The target was ABM domain-containing protein, from bacteria.

Target: MSYKVVLVFDLVQGMADEELRRSQEDGSFPNLLAAQPGFREFELVKVNESKTLSIQTWETEKDWWQALETVRQQAASTAADPPRENILISRDFLGGWVKAHRAVGG

Starting antibody Fv, numbered sequentially along each chain: VH: QVQLVQSGAEVKKPGSSVKVSCKASGYTFTFPVINWVRQAPGQGLEWMGRVFLDSGETDYAEKFKKRVTITADKSTSTAYMELSSLRSEDTAVYYCARTDLDYLDLAYWGQGTLVTVSS VL: EIVLTQSPDFQSVTPKEKVTITCSANSALGFVYWYQQKPDQSPKLWVHGDNSLASGVPSRFSGSGSGTDFTLTINSLEAEDAATYYCHHVLKGSQTFGGGTKVEIK

In silico complex, binder last:
């Protein structure tokens, strides 16, 4: 069994590639989450020039929530990076357990 | 809008158990995480535990883990807290509270349920 | 186990005066949350972990601090601010509250 989290980022027009670049930097929030217990994988998807997705797989729902708690505390305990232009308009997410799976070759 | 509605006040004898319900509504994207917090008269807040409403997974405070059972019924969007082997010092208002997904604080609280334990 | 110690337990303060409430942890934390509670009411979220104010909280409130020492400040006390204030911390599913600080109008 695995738990999926999908985040949808609505961004300032034209900023999807910049958001994807920021998400892949050392010390980015996604990379800090990737170091947490129960993390399996994430995929970053460009939907259009103002919208991206993060698709994450976790062992359990609790692992995901505890990872959020841990990374938030870790980020607040370190020296703040210089401020960047905010390109995020809104963020939505869905979470759920995988109930069916089909794959082609392993 | 997020709402948490709790069951009514209860009077219990020492040694018995109490089960308080918390019905959640107003969520749309992810099943909520419901926390239980109690407050004895004139005293502070004590976190007891939480349940992840979708999976039924739980976390318990060390102080309560031998006596508390927290459960979820996702079909009715209801969390339950059962405290066993009641003592007079368990007299308190019991709150449910929902963890906010963005800030991870307790942004939404039920109205509280008074449980009185008297011999 | 994280322990949060609030000080003082009680303050009686002249209107318009500054109120300072402290929350001390037994080990270094990234941040704490703050709640306001009035008699016979449920607690209300007051200050988020990033020290931003919850919706409807007046700008005379501010949160600050890092490491082991955190502060909630009311820079000019108003009558409606008379309440008990609690700090709160969450990490890896473990949660704890400070003992509370009751603020009254003198």
């Amino acid at each position: 069994m695995s738990y999926k989290v999908v985040l949808v980022f609505d961004l300032v027009q034209g900023m999807a590639d910049e958001e994807l670049r920021r998400s892949q930097e050392d010390g980015s929030f996604p990379n800090l989450l990737a170091a947490q217990p129960g993390f399996r994988e994430f995929e970053l998807v460009k939907v259009n020039e103002s919208k991206t997705l993060s698709i994450q797989t976790w062992e359990t729902e609790k692992d995901w929530w505890q990872a959020l708690e841990t990374v938030r505390q870790q980020a607040a305990s370190t020296a703040a990076d210089p401020p960047r232009e905010n390109i995020l308009i809104s963020r939505d997410f869905l979470g759920g357990w995988v109930k069916a799976h089909r794959a082609v070759g392993g | 809008q997020v709402q948490l509605v709790q069951s009514g006040a209860e009077v219990k004898k020492p040694g018995s158990s109490v089960k308080v319900s918390c019905k959640a509504s107003g969520y749309t994207f992810t099943f909520p995480v419901i926390n239980w917090v109690r407050q004895a008269p004139g005293q502070g807040l004590e976190w007891m535990g939480r349940v992840f409403l979708d999976s039924g997974e739980t976390d318990y405070a060390e102080k309560f883990k031998k006596r508390v059972t927290i459960t979820a019924d996702k079909s009715t969007s209801t969390a339950y807290m059962e405290l066993s082997s009641l003592r007079s010092e368990d007299t308190a208002v019991y709150y449910c509270a929902r963890t906010d997904l963005d800030y991870l604080d307790l942004a939404y609280w039920g109205q509280g349920t008074l449980v009185t334990v008297s011999s | 186990e994280i322990v949060l110690t609030q000080s003082p337990d009680f303050q009686s303060v002249t209107p318009k005066e500054k109120v300072t409430i402290t929350c001390s942890a037994n080990s270094a934390l990234g941040f704490v949350y703050w709640y306001q509670q009035k008699p016979d009411q449920s607690p209300k979220l007051w200050v988020h972990g990033d020290n931003s104010l919850a919706s409807g909280v007046p700008s005379r409130f501010s949160g600050s601090g890092s490491g082991t020492d955190f502060t909630l400040t009311i820079n000019s006390l108003e009558a409606e601010d008379a309440a008990t204030y609690y700090c709160h911390h969450v990490l890896k599913g473990s949660q704890t509250f400070g003992g509370g600080t009751k603020v009254e109008i003198k």

Throughout, both structures and effects on binding were inferred by computation, not observed by experiment.

## Variant 1: CDR-H3

For binding to the target, heavy-chain Asp100Leu + Leu101Ile + Tyr103Gln was predicted to be detrimental, and the parent sequence was retained. In the parent sequence, heavy-chain Leu101 packed against target Trp64, Trp65 and Phe93, whereas Ile101 kept only Phe93. Asp100 had merely grazed Trp65, and Leu100 made no lasting contact; residue 103 stayed marginal near Arg72. Hydrogen bonds from heavy-chain Ser55 and Glu57 to target Glu61 and Lys62 also disappeared. The net loss of contacts probably contributed, but the three substitutions cannot be separated.

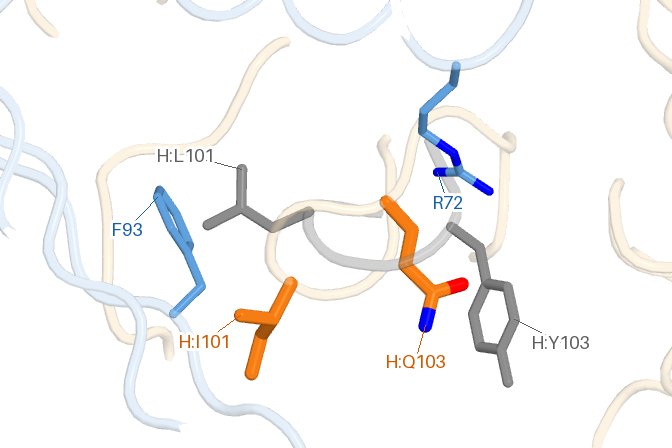
Close-up of heavy-chain Leu101Ile and Tyr103Gln near target Arg72 and Phe93, with the old side chains in gray, the new in orange and the target in blue; the old binder is laid onto the new pose. The close-ups each come from a single predicted structure, whose polar contacts are dashed; the text follows the consensus of the predictions, so the two can differ.

## Variant 2: CDR-H2 and CDR-L1

The variant carrying heavy-chain Asp54Ser + Glu57Lys and light-chain Phe31Tyr was predicted to be strongly destabilizing for binding, so none of it was kept. Heavy-chain Asp54 and Glu57 both lay near like-charged target Glu61, but Glu57 also hydrogen-bonded to Thr60 and the Lys62 backbone. Light-chain Phe31 packed on Arg72, Gln73 and Ala76, with a backbone hydrogen bond to Gln73. The model placed the new complex too uncertainly to show replacement contacts. Lys57 may have been repelled by Lys62, although nearby Glu61 carries the opposite charge, so the cause remains open.

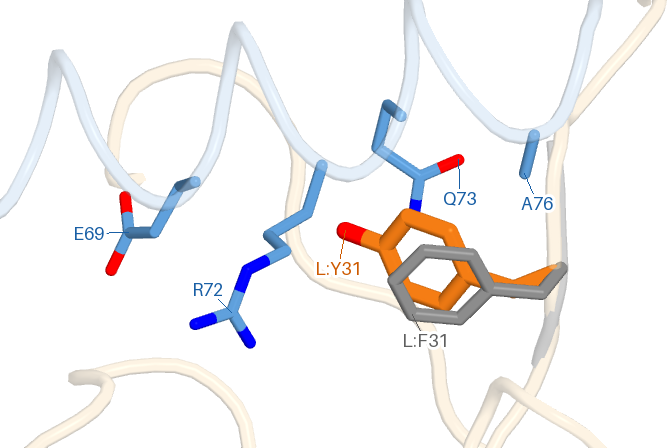
Close-up of light-chain Phe31Tyr near target Glu69, Arg72, Gln73 and Ala76, with the variant laid onto the earlier design's pose.

## Variant 3: CDR-H2 and CDR-L1

Heavy-chain Arg50Tyr + Asp54Tyr with light-chain Leu29Tyr was, by prediction, a much worse binder than the parent sequence, which stood unchanged. Heavy-chain Arg50 had formed a salt bridge with target Glu69. Asp54 lay near Glu61, an unfavorable pairing of like charges, and light-chain Leu29 only brushed Gln73 and Ser77. No dependable arrangement emerged for the three tyrosines. Tyrosine cannot replace the positive charge of Arg50, which may account for part of the loss.

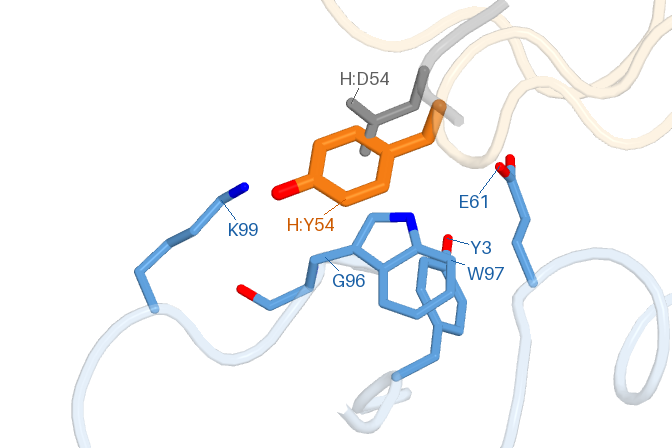
Close-up of heavy-chain Asp54Tyr near target Tyr3, Glu61, Gly96, Trp97 and Lys99, with the variant laid onto the earlier design's pose.

## Variant 4: CDR-H3, CDR-L1 and CDR-L3

Relative to the parent sequence, the variant with heavy-chain Leu104Lys and light-chain Leu29Ile + Gly93Ser had a far lower predicted affinity for the target and was not carried forward. Heavy-chain Leu104 had packed on target Trp65, Leu68 and Glu69. Light-chain Gly93 contributed a backbone hydrogen bond to Glu69, while Leu29 was peripheral. The new contacts could not be modelled reliably. A charged lysine was probably poorly suited to the apolar surface of Trp65 and Leu68, though its effect was not isolated.

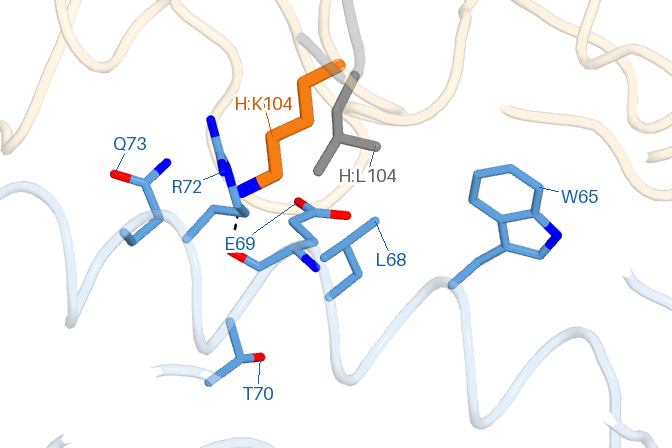
Close-up of heavy-chain Leu104Lys near target Trp65, Leu68, Glu69, Thr70, Arg72 and Gln73.

## Variant 5: CDR-H1 and CDR-H2

Set against the parent sequence, heavy-chain Phe29Ile + Phe31Leu + Phe52Arg was predicted to bind far worse, and the parent sequence remained in place. Phe29 had packed on target Leu94, Phe31 had barely met Glu61, and Phe52 had packed on Glu61, Lys62 and Trp65. The variant's own interface was left undefined. Arg52 would bring a positive charge towards Lys62, a plausible penalty, but the two CDR-H1 substitutions may also have mattered.

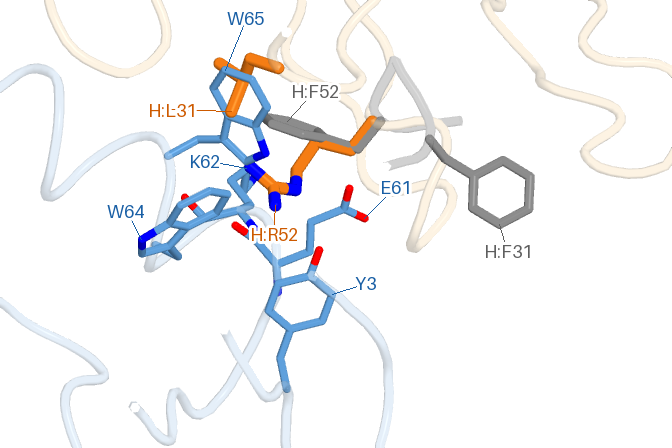
Close-up of heavy-chain Phe31Leu and Phe52Arg near target Tyr3, Glu61, Lys62, Trp64 and Trp65, with the variant laid onto the earlier design's pose.

## Variant 6: CDR-H2, CDR-H3 and CDR-L1

For binding to the target, heavy-chain Thr58Arg + Tyr103Gly with light-chain Gly30Val was predicted to be severely detrimental; the parent sequence was kept. Heavy-chain Thr58 and light-chain Gly30 had made backbone hydrogen bonds to target Lys62 and Gln73 respectively, and heavy-chain Tyr103 had only skimmed Arg72. What replaced these contacts could not be determined. Like-charge repulsion between Arg58 and Lys62 is one possible contributor, but the combination does not identify a single cause.

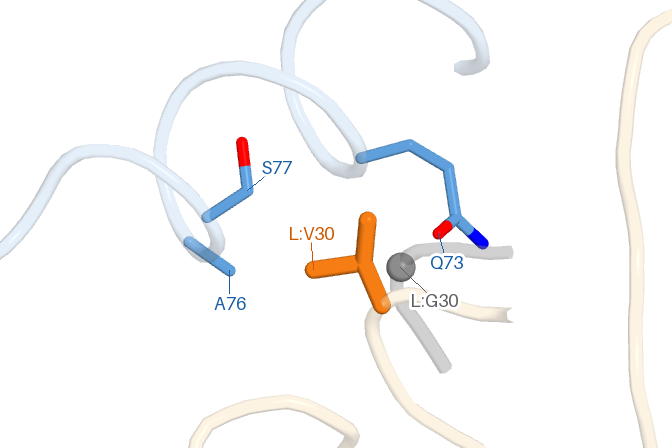
Close-up of light-chain Gly30Val near target Gln73, Ala76 and Ser77.

## Variant 7: CDR-H3 and CDR-L3

The change to heavy-chain Asp100Val and light-chain Gly93Pro was predicted to be destabilizing for binding, and neither substitution was retained. Heavy-chain Val100 lost the slight contact that Asp100 had made with target Trp65. Light-chain Pro93 lost the backbone hydrogen bond of Gly93 to Glu69, perhaps because proline is conformationally restricted. Light-chain Leu29 gained packing on Gln73, but His89 lost its hydrogen bond to the same residue. Heavy-chain Ser55 also lost its backbone hydrogen bond to Glu61, and Glu57 its packing on Lys62.

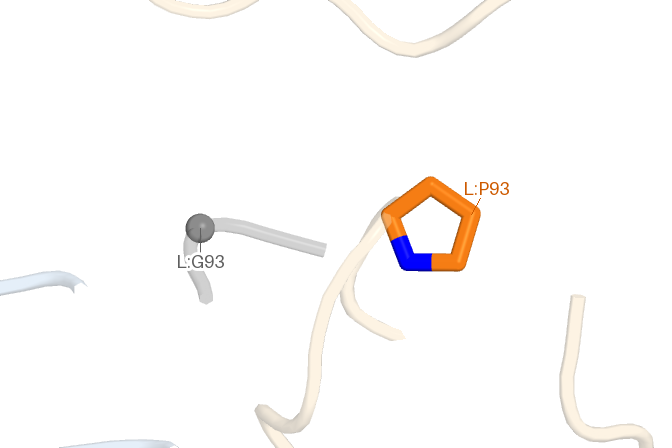
Close-up of light-chain Gly93Pro, with the old binder laid onto the new pose; no target residue lies close enough to be drawn.

## Variant 8: CDR-H3 and CDR-L3

Heavy-chain Leu101Phe with light-chain Lys92Arg was predicted to be a better binder than the parent sequence, and both substitutions were carried forward. Heavy-chain Leu101 had packed on target Trp64, Trp65 and Phe93; Phe101 packed on Leu7 and Phe93. Light-chain Lys92 had offered only a backbone hydrogen bond to Glu69. Arg92 kept it, added another to Gln66, and extended its side chain to hydrogen-bond with Gln36, Gln66 and Thr70 while packing on Pro37. The greater hydrogen-bonding capacity of arginine probably helped, although the contribution of Phe101 was not separated.

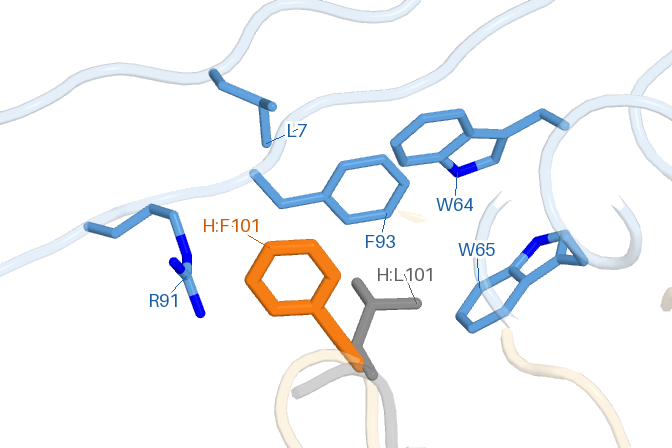
Close-up of heavy-chain Leu101Phe near target Leu7, Trp64, Trp65, Arg91 and Phe93.

## Variant 9: CDR-H3 and CDR-L1

Compared with this new parent sequence, heavy-chain Phe101Gly with light-chain Gly30Trp + Phe31Tyr had a lower predicted affinity, and the substitutions were dropped. Heavy-chain Gly101 only grazed target Trp65 and Phe93, having no side chain with which to pack; this probably weakened the interface. Light-chain Trp30 gained packing on Gln73, Ala76 and Ser77 but lost the backbone hydrogen bond of Gly30 to Gln73. Tyr31 retained only Arg72 from the contacts of Phe31. A new salt bridge between heavy-chain Asp102 and target Arg72 did not offset the predicted loss.

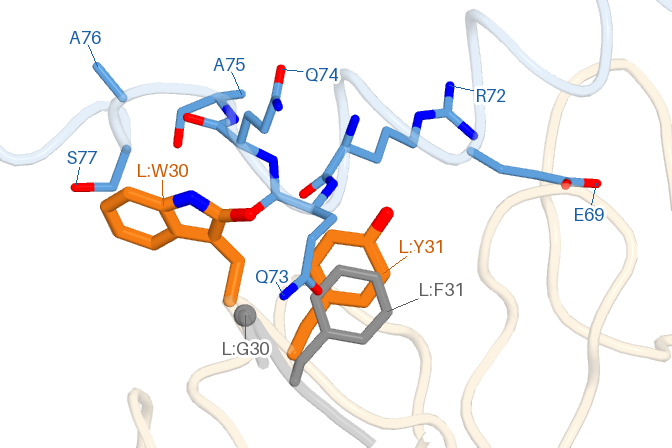
Close-up of light-chain Gly30Trp and Phe31Tyr near target Glu69, Arg72, Gln73, Gln74, Ala75, Ala76 and Ser77.

## Variant 10: CDR-H2, CDR-H3 and CDR-L3

Measured against the parent sequence, heavy-chain Arg50Thr + Tyr103Leu with light-chain Arg92Tyr was predicted to be worse, leaving the parent sequence unaltered. Heavy-chain Thr50 lost the salt bridge to target Glu69. Light-chain Tyr92 packed on Thr70 but lost the hydrogen bonds of Arg92 to Gln36, Gln66, Glu69 and Thr70, along with its packing on Pro37. Heavy-chain residue 103 remained marginal at Arg72. The loss of positive charge at both arginine positions offers a likely, though shared, explanation.

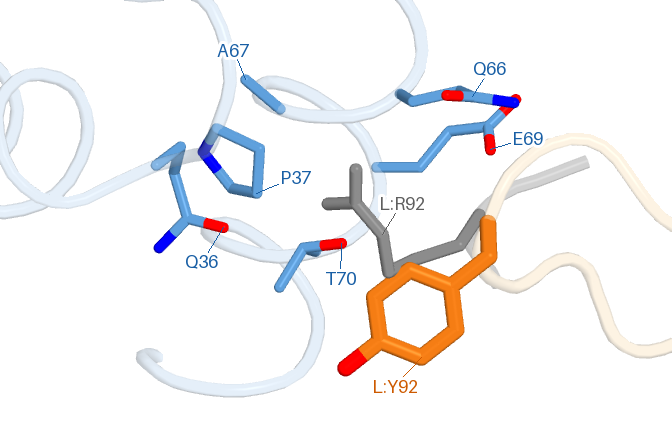
Close-up of light-chain Arg92Tyr near target Gln36, Pro37, Gln66, Ala67, Glu69 and Thr70.

## Variant 11: CDR-H1 and CDR-H3

For binding to the target, heavy-chain Thr30Arg + Phe101Gln + Leu104Lys was predicted to be detrimental, and none of the three was adopted. Arg30 kept packing on target Phe93 but lost the hydrogen bond of Thr30 to the Gly95 backbone. Gln101 barely reached Phe93, whereas Phe101 had packed on both Leu7 and Phe93. Lys104 kept only a faint contact with Arg72, losing the packing of Leu104 on Trp65, Leu68 and Glu69. Polar side chains probably suited this largely apolar surface less well.

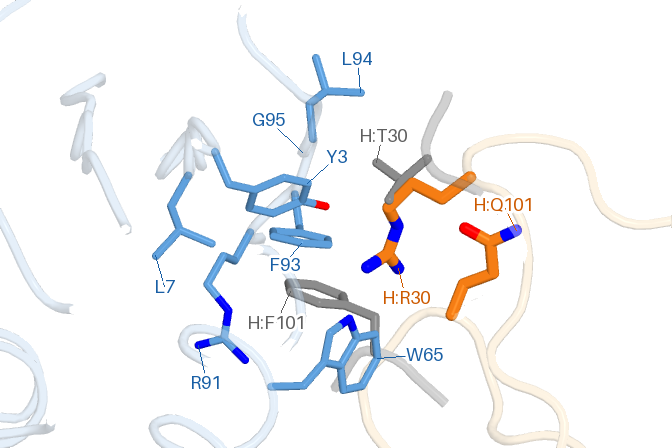
Close-up of heavy-chain Thr30Arg and Phe101Gln near target Tyr3, Leu7, Trp65, Arg91, Phe93, Leu94 and Gly95.

## Variant 12: CDR-H2 and CDR-H3

The variant bearing heavy-chain Arg50Ser + Phe52Arg + Leu104Lys was predicted to be strongly destabilizing for binding and was set aside. In the parent sequence, Arg50 paired with target Glu69, Phe52 packed on Glu61, Lys62 and Trp65, and Leu104 packed on Trp65, Leu68, Glu69 and Arg72. The prediction yielded no trustworthy new interface. Placing positive charges near Lys62 and Arg72 may have caused repulsion, but the loss cannot be divided among the three positions.

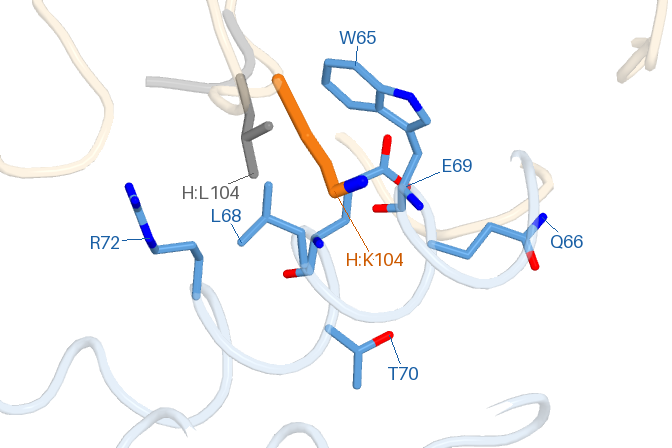
Close-up of heavy-chain Leu104Lys near target Trp65, Gln66, Leu68, Glu69, Thr70 and Arg72, with the variant laid onto the earlier design's pose.

## Variant 13: CDR-H2 and CDR-L3

Heavy-chain Asp59Phe with light-chain Leu91Tyr was predicted to be a much worse binder, and the parent sequence again stood. Heavy-chain Asp59 had formed a salt bridge with target Lys62 and a hydrogen bond to Gln66, while light-chain Leu91 had packed on Thr70 and Gln73. The variant's contacts could not be assigned with confidence. Phenylalanine cannot supply the negative charge of Asp59, a probable factor, but the effect of Tyr91 remains unknown.

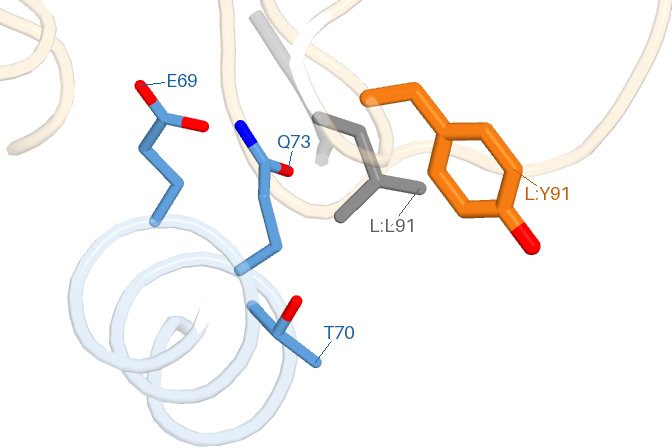
Close-up of light-chain Leu91Tyr near target Glu69, Thr70 and Gln73, with the variant laid onto the earlier design's pose.

## Variant 14: CDR-H1 and CDR-H3

Relative to the parent sequence, heavy-chain Pro32Tyr + Val33Pro + Asp102Glu had a higher predicted affinity for the target, and all three substitutions were carried forward. Pro32 had made no lasting contact; Tyr32 packed on target Trp65 and Phe93. Pro33 preserved the packing of Val33 on Trp65, and Glu102 preserved both the salt bridge to Arg91 and the backbone hydrogen bond to Arg72. Phe31 gained packing on Leu94, while Phe29 and Thr30 lost their contacts. The added aromatic contact from Tyr32 was probably favorable, though not tested alone.

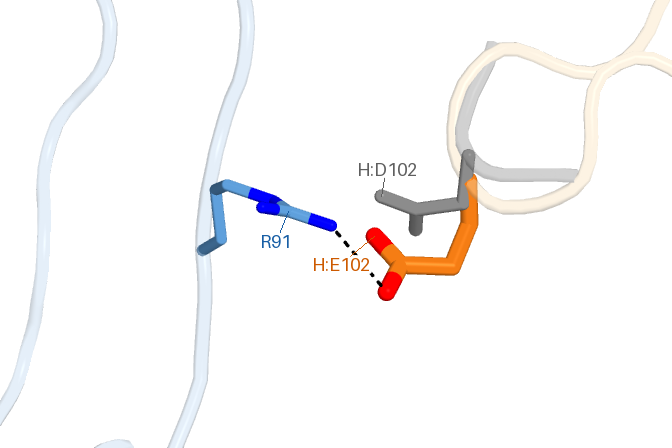
Close-up of heavy-chain Asp102Glu near target Arg91.

## Variant 15: CDR-H2 and CDR-L3

Judged against the updated parent sequence, heavy-chain Phe52Lys + Leu53Asn with light-chain Arg92Ser was predicted to be far worse, and no substitution was kept. Heavy-chain Phe52 had packed on target Glu61, Lys62 and Trp65, while Leu53 had scarcely met Glu61. Light-chain Arg92 had hydrogen-bonded to Gln36, Gln66 and Thr70. The altered interface was not resolved by the model. Serine is too short to reproduce the reach of Arg92, and this may have contributed alongside the loss of Phe52.

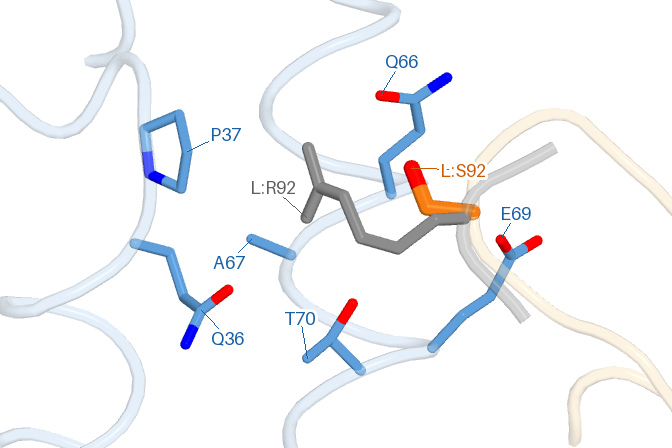
Close-up of light-chain Arg92Ser near target Gln36, Pro37, Gln66, Ala67, Glu69 and Thr70, with the variant laid onto the earlier design's pose.

## Variant 16: CDR-H1 and CDR-H2

For binding to the target, heavy-chain Phe31Leu + Leu53Thr + Ser55Met was predicted to be beneficial, and the three substitutions were carried forward. Leu31 packed on target Phe93, Leu94 and Gly95, where Phe31 had met only Leu94. Thr53 lost a minor contact with Glu61. Met55 gave up the hydrogen bonds of Ser55 to Glu61 but packed on Met1 as well as Trp97. Additional apolar contact probably outweighed the lost polar contacts, although the substitutions were not tested separately.

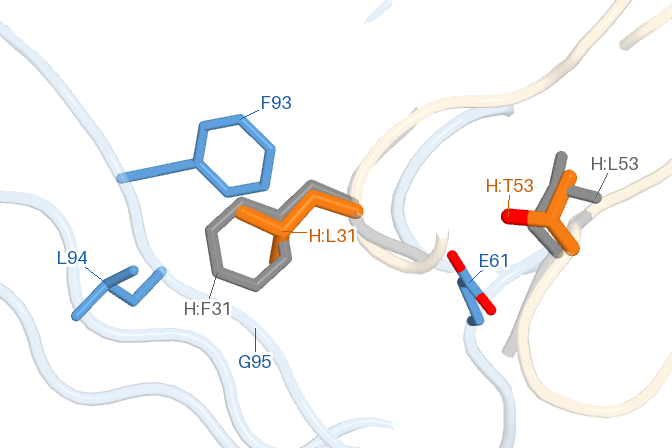
Close-up of heavy-chain Phe31Leu and Leu53Thr near target Glu61, Phe93, Leu94 and Gly95.

This last variant was the best design overall, with predicted binding far better than that of the starting Fv.

Final antibody Fv: VH: QVQLVQSGAEVKKPGSSVKVSCKASGYTFTLYPINWVRQAPGQGLEWMGRVFTDMGETDYAEKFKKRVTITADKSTSTAYMELSSLRSEDTAVYYCARTDFEYLDLAYWGQGTLVTVSS VL: EIVLTQSPDFQSVTPKEKVTITCSANSALGFVYWYQQKPDQSPKLWVHGDNSLASGVPSRFSGSGSGTDFTLTINSLEAEDAATYYCHHVLRGSQTFGGGTKVEIK

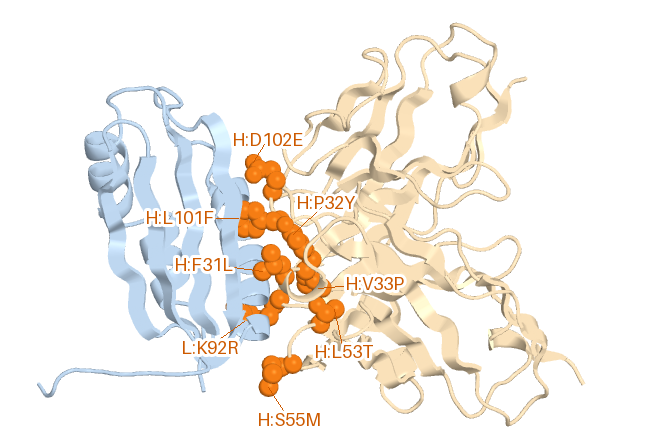
The whole final complex, with the target in pale blue, the binder in pale orange and the side chains that differ from the start as orange spheres.

## What this target wants from a binder

The predictions favored an apolar heavy-chain surface against target Trp65, Phe93 and their neighbors. Phe101 was preferred in context to leucine, while isoleucine, glycine and glutamine appeared only in weaker combinations. Phe52 and Leu104 were best left apolar: every variant with lysine or arginine at 52, or lysine at 104, was predicted to be worse. Leu31, Tyr32, Pro33 and Met55 accompanied gains, but Phe31Leu also occurred in a much poorer combination, so its value depended on context or on its partners.

Around this surface, charges needed to be matched. The predictions favored a positive heavy-chain Arg50 opposite target Glu69, and negative Asp59 and Glu102 opposite Lys62 and Arg91. Extra positive charge near Lys62 is best avoided.

On the light chain, a long, hydrogen-bonding Arg92 was favored over tyrosine or serine. Gly30, Phe31, Leu91 and Gly93 are prudently conserved, since their replacements appeared only in weaker variants. Most of these lessons come from combined substitutions and remain provisional.